User: The target is an (S)-ureidoglycine aminohydrolase cupin domain-containing protein from Arenimonas.

Target sequence: MSSPHVISLPVAVAHEESPVAADRVLSGEPVQSTWLEYADEGSGFYVGRWRCTPGKWRIAYTEQEYCLVLSGTSVLTAEDGTALTVRAGDAFVIPAGFRGTWEVLETTTKRFVIHEPAGGG

Starting nanobody, numbered sequentially along the chain: DVQLVESGGGLVQAGGSLRLSCAASGFSISATSMYWGRQAPGKGREWVSGIGVNDDDTAYASSVKGRFTISRDNAKNTLYLQMNNLKPEDTALYYCARRSFGPGGKYYWGQGTQVTVSS

The predicted pose of the binder on its target:
């Protein structure tokens, strides 16, 4: 078998749409959409795109996530109140163990890369 | 209205086999990662197996690898777990989950189906 091929993004895929779970929502009615473009379940490596309408909700991470914002405006706030506002062109990492909130001020679209080996959860 | 309904559980002797099913509605299982988890009495939830968007992209907890097989039938929108060589330690409530990749919430769980393995 030859080595696998490089995969160009974006990949045309169906998206999944869902409201953010109501028990985590602090304001608004955020609805997120996710396009999973690449997954490797053995290594816990996932690549895709995400979009979410305005709202604010609690987040707690067991995974590592790289984000590149393509459009919109969002704010991530840590438990101690430290806030990071992100807009188109901004890139950032959410480390495992992060707890705080994600607030979408203007509908936000991002590319993501997630790493969480099997058993995370 | 997303719904996951598991079936196929029951009582089985050690060394036996069962096949679990998870019928999904309200979304396509082909578009996301899907998982089986289990919860034994007095324990937290344990991840058992996952399947990515490609059917050969599978992963298993070390305790079940070689004995359990995850699969799905996209036309029936149904996830399966074939469990062979069952052990008393496999006794648990088994549930399937839809993965979400958005911040904050990773899983939407079904209600589960009971598997009891007698010695």
């Amino acid at each position: 078998m030859s080595s696998p091929h490089v995969i160009s993004l974006p990949v045309a895929v169906a998206h999944e749409e869902s409201p953010v779970a109501a028990d985590r929502v602090l304001s608004g009615e955020p609805v997120q959409s996710t396009w999973l473009e690449y997954a490797d379940e053995g290594s816990g490596f996932y690549v895709g795109r995400w979009r979410c309408t305005p709202g604010k909700w609690r987040i707690a991470y067991t995974e590592q996530e790289y984000c590149l914002v393509l459009s919109g405006t969002s704010v991530l706030t840590a438990e101690d109140g430290t806030a990071l506002t992100v807009r188109a062109g901004d890139a950032f990492v959410i480390p495992a163990g992060f707890r705080g909130t994600w607030e979408v001020l203007e509908t936000t679209t991002k590319r993501f890369v997630i790493h969480e080996p099997a058993g995370g959860g | 209205d997303v719904q996951l309904v598991e079936s196929g559980g029951g009582l089985v002797q050690a060394g036996g086999s069962l096949r679990l099913s998870c019928a999904a509605s309200g979304f396509s299982i082909s578009a996301t990662s899907m998982y089986w988890g289990r919860q034994a009495p007095g324990k937290g939830r344990e991840w058992v197996s996952g399947i990515g968007v490609n059917d050969d992209d599978t992963a298993y907890a070390s305790s079940v690898k070689g004995r359990f097989t995850i699969s799905r039938d996209n036309a029936k929108n149904t996830l399966y777990l074939q469990m062979n060589n069952l052990k008393p330690e496999d006794t648990a409530l088994y549930y399937c989950a839809r993965r979400s990749f958005g911040p904050g919430g990773k899983y939407y769980w079904g209600q589960g189906t009971q598997v009891t393995v007698s010695s």

Every structure and binding outcome here comes from prediction rather than measurement.

Should I expect Gly104Ser in the binder to boost binding?

Advisor: No, expect a large decline from the starting design, our reference. Serine keeps this CDR3 position's backbone hydrogen bond to target Arg24 and adds a bond to Gln32. However, binder Pro103 loses its backbone bond to target Trp57 and its contact with Lys110, suggesting a distorted loop.

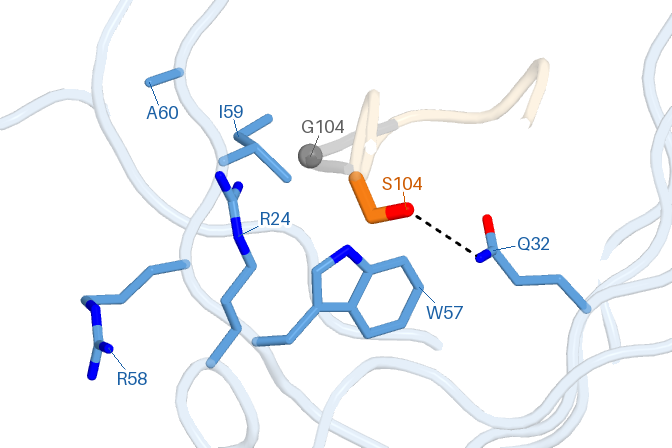
Gly104Ser, with the old side chain gray, the new one orange, and target residues including Arg24, Gln32 and Trp57 blue. The close-ups each come from a single predicted structure, whose polar contacts are dashed; the text follows the consensus of the predictions, so the two can differ.

User: Tell me whether the Gly52Ala design gains or loses affinity.

Advisor: It is predicted to lose a great deal. This CDR2 glycine only grazes target Glu41, and with alanine no reliable binding pose emerges. There may be no room for a methyl group.

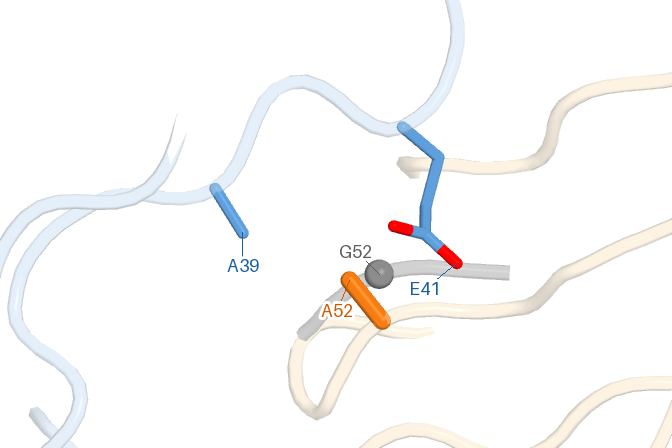
Gly52Ala beside target Ala39 and Glu41.

User: Is binding worse or better with Gly104Gln?

Advisor: Worse, as modelled. Glutamine rests against target Val20, but the backbone bond to Arg24 disappears, and binder Pro103 again loses touch with target Lys110. Since the smaller serine also hurts, glycine's backbone freedom probably matters more than size alone.

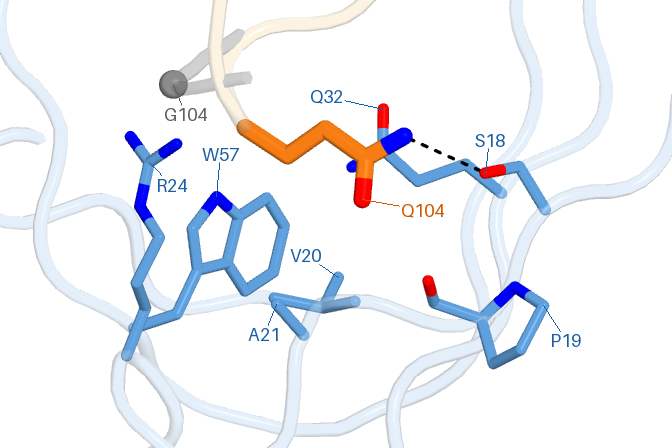
Gly104Gln among target residues including Val20, Arg24 and Gln32.

User: I'm worried Ile51Ala might wreck binding. Should I be?

Advisor: No, predicted binding stays about the same. Either residue at this CDR2 position merely brushes target Glu41. Binder Gly104 gains a backbone bond to target Tyr61 without evident benefit, and the reference stands.

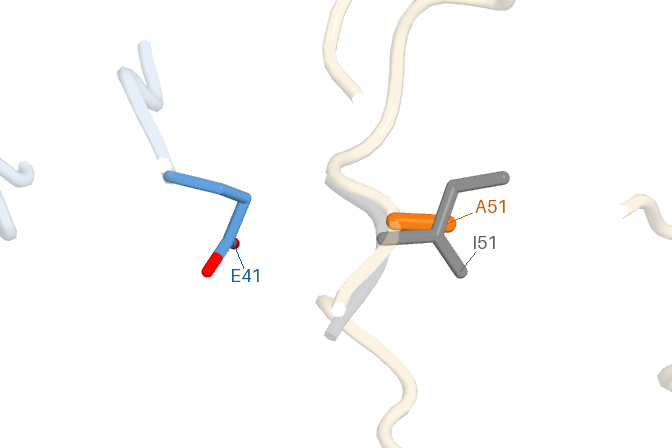
Ile51Ala near target Glu41.

User: Should I expect Ser33Lys to boost binding?

Advisor: No, expect a steep decline. This CDR1 serine hydrogen-bonds to target Glu41. Lysine forms a salt bridge there and bonds to target Tyr46, but binder Tyr35 loses its hydrogen bonds to both. The long side chain seems to displace a network worth more than the new charge pair.

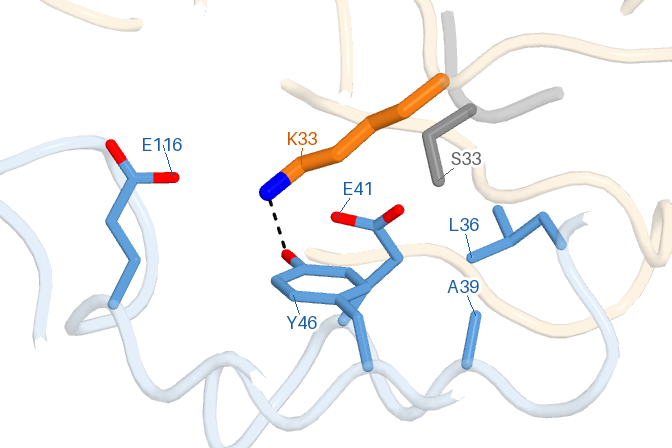
Ser33Lys with target residues including Glu41 and Tyr46.

User: Tell me whether Phe101Ile gains or loses affinity.

Advisor: Predicted affinity falls sharply. The CDR3 phenylalanine lies against target Thr34, Leu36, Tyr46, Phe112 and Ile114, while the isoleucine design cannot be placed with confidence. This largely hydrophobic patch probably needs a broad ring that a branched side chain cannot mimic.

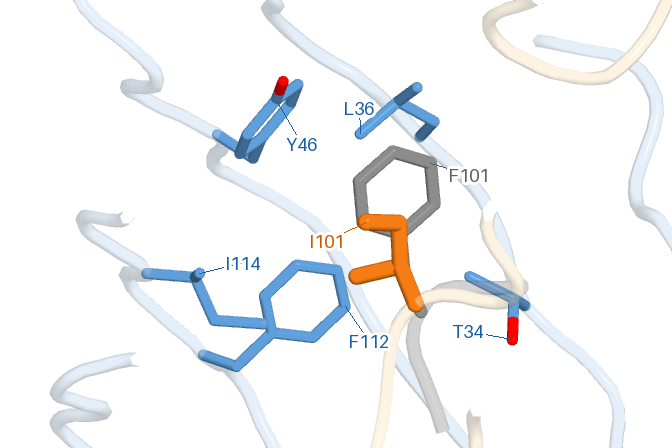
Phe101Ile amid target Thr34, Leu36, Tyr46, Phe112 and Ile114.

User: Is binding worse or better with Ala31Val?

Advisor: Better, by prediction, so this becomes the reference. The CDR1 alanine sits against target Glu16, whereas valine lightly touches Ala14, Glu16 and Leu36. Binder Gly104 also gains a backbone bond to target Tyr61. Extra nonpolar surface may help, though these contacts don't fully explain the gain.

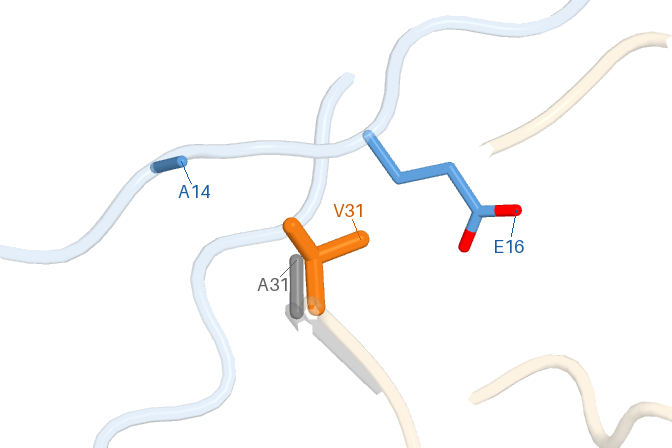
Ala31Val beside target Ala14 and Glu16.

User: I'm worried Val53Leu might wreck binding. Should I be?

Advisor: No, it is expected to enhance binding. Valine in CDR2 contacts only target Leu36, while leucine also reaches Glu37, Tyr38 and Ala39, plausibly burying more of that strand. The reference now carries Ala31Val and Val53Leu.

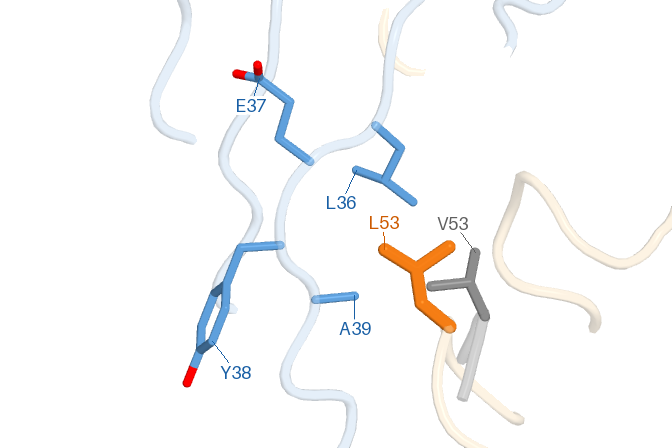
Val53Leu alongside target Leu36, Glu37, Tyr38 and Ala39.

User: Should I expect a boost from Arg99Tyr?

Advisor: No, expect much weaker binding. This CDR3 arginine forms a salt bridge with target Glu116, and the tyrosine design has no dependable pose. Removing the positive charge is a likely cause.

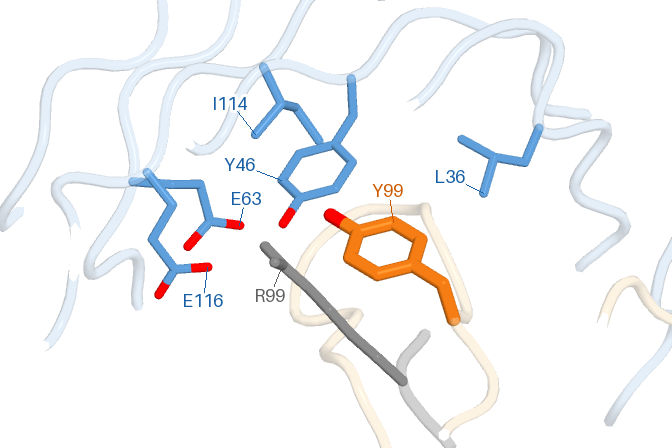
Arg99Tyr with target residues including Glu63 and Glu116.

User: Tell me whether the Lys106Asp design gains or loses affinity.

Advisor: Neither; computed affinity is about unchanged, so the reference stays. The CDR3 lysine pairs with target Asp23 but lies against the positive Arg24. Aspartate pairs with Arg24 instead and hydrogen-bonds to target Gln32 and the Ala21 backbone. Losses elsewhere, including binder Gly104's backbone bonds to target Arg24 and Tyr61, may offset this.

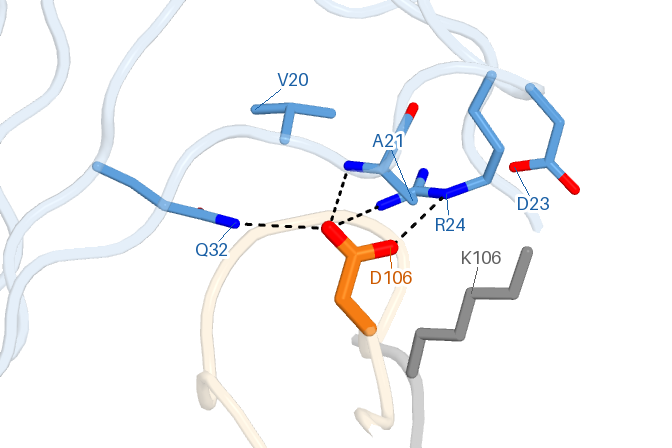
Lys106Asp near target residues including Ala21, Asp23, Arg24 and Gln32.

User: Is binding worse or better with Thr58Arg?

Advisor: Neither; the prediction hardly moves. Threonine in CDR2 only skims target Glu41, and arginine finds no lasting partner, so its charge apparently goes unused. The change is not kept.

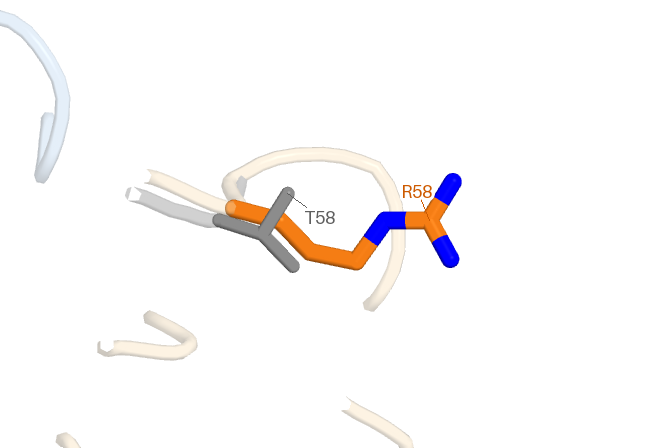
Thr58Arg, with no target residue close enough to draw.

User: I'm worried Thr32Tyr might wreck binding. Should I be?

Advisor: Yes, binding is predicted to worsen. Both CDR1 residues make only glancing contact with target Glu16 and Leu36, so the effect may be indirect. Binder Pro103 stops packing against target Trp57, and binder Lys106 shifts toward target Thr62 and Glu116, as though the bulky ring nudges CDR3.

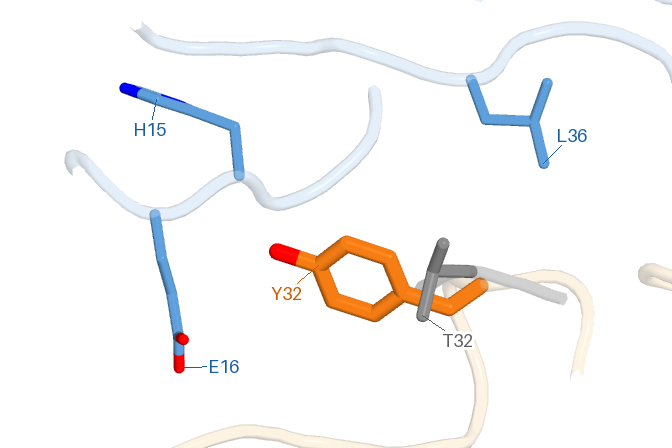
Thr32Tyr near target His15, Glu16 and Leu36.

User: Should I expect Tyr107Arg to boost binding?

Advisor: No, expect no real change. This CDR3 position trades packing against target Gly121 for a hydrogen bond to the Gly120 backbone. That terminal tail is probably too flexible to offer much grip. The reference keeps tyrosine.

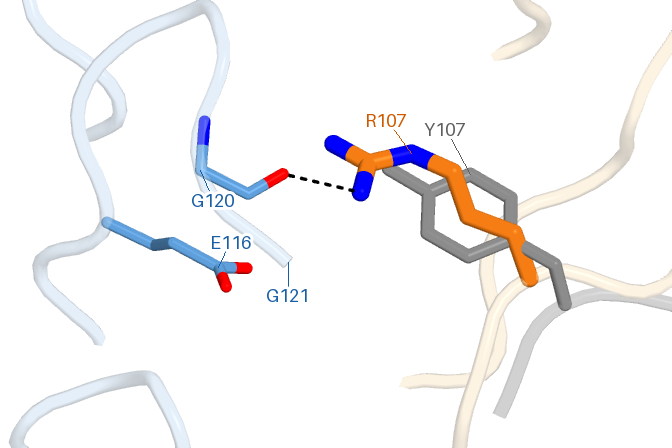
Tyr107Arg with target Glu116, Gly120 and Gly121.

User: Tell me whether Asp57Asn gains or loses affinity.

Advisor: Neither; modelled affinity is similar, and the reference holds. The CDR2 aspartate sits against target Asp40 and Glu41, both negative like itself. Asparagine removes that repulsion, keeps the bond to the Glu41 backbone and adds one to the Ala39 backbone. Binder Leu53 loses contact with target Ala39, but why there is no net gain is unclear.

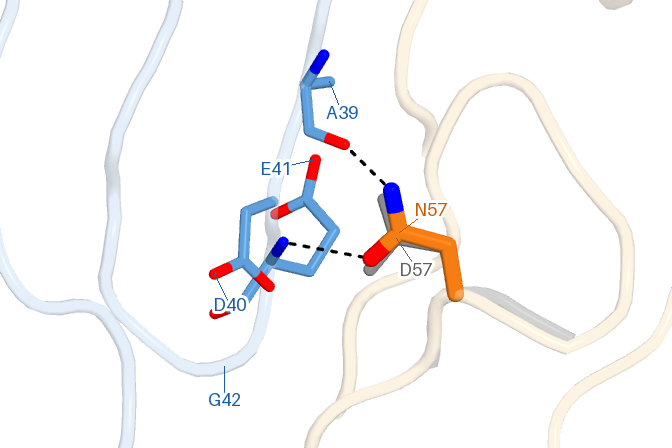
Asp57Asn beside target Ala39, Asp40, Glu41 and Gly42.

User: Is binding worse or better with Ser100Asp?

Advisor: Better, according to the prediction. The CDR3 serine scarcely reaches target Gln32, whereas aspartate hydrogen-bonds to it. A carboxylate is a good acceptor for glutamine's amide and may steady the loop. Ser100Asp joins Ala31Val and Val53Leu in the reference.

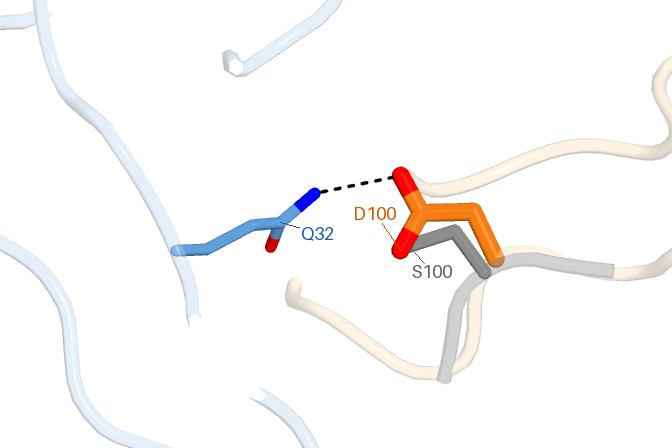
Ser100Asp next to target Gln32.

User: I'm worried Gly102Met might wreck binding. Should I be?

Advisor: Yes, predicted binding is far worse. The CDR3 glycine lightly touches target Gln32 and Trp50. Methionine presses against target Val20, Gln32 and Trp57, and binder Phe101 gains a backbone bond to target Thr34. Added contacts don't explain the loss; perhaps the loop needs glycine to turn without strain.

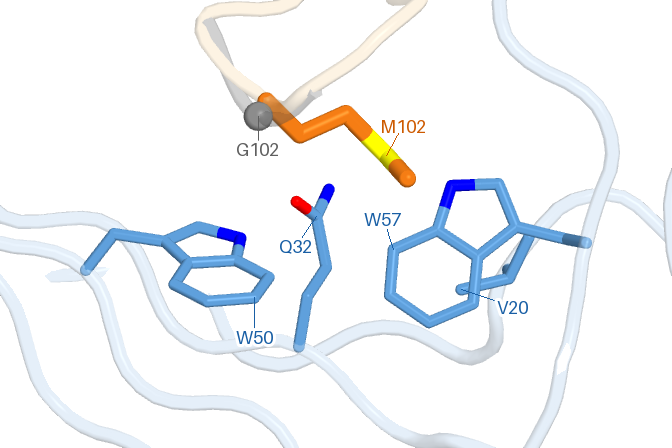
Gly102Met among target Val20, Gln32, Trp50 and Trp57.

User: Which design ranks highest, and what does this target want from a binder?

Advisor: The design combining Ala31Val, Val53Leu and Ser100Asp ranks highest and is predicted to bind far better than the start.

Its sequence: DVQLVESGGGLVQAGGSLRLSCAASGFSISVTSMYWGRQAPGKGREWVSGIGLNDDDTAYASSVKGRFTISRDNAKNTLYLQMNNLKPEDTALYYCARRDFGPGGKYYWGQGTQVTVSS

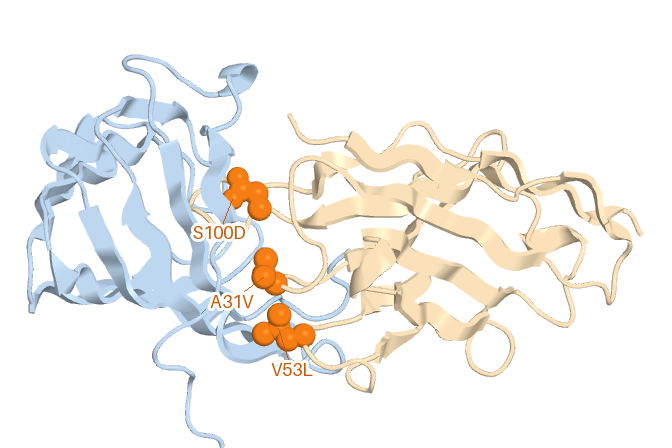
The whole final complex, with the target pale blue, the binder pale orange and side chains that differ from the start as orange spheres.

The predictions favor an interface centered on the binder's CDR3: a positive Arg99 for target Glu116, a hydrogen-bond acceptor like Asp100 for target Gln32, and an aromatic Phe101 against target Leu36 and Tyr46. Binder Pro103, never itself varied, nestles against target Trp50, Trp57, Trp102 and Lys110, and glycine is preferred on both sides of it.

In the other binder loops, they favor a small, polar Ser33 that shares target Glu41 with binder Tyr35, glycine at 52, and moderately sized hydrophobic residues, valine at 31 and leucine at 53. Binder positions 51, 57, 58, 106 and 107 tolerate the changes tried.

They argue against replacing binder Gly52, Gly102 or Gly104, adding bulk at 32 or 33, and giving up the charge at 99 or the ring at 101. An extra contact is no guarantee of better predicted binding, especially when a neighboring residue loses its own.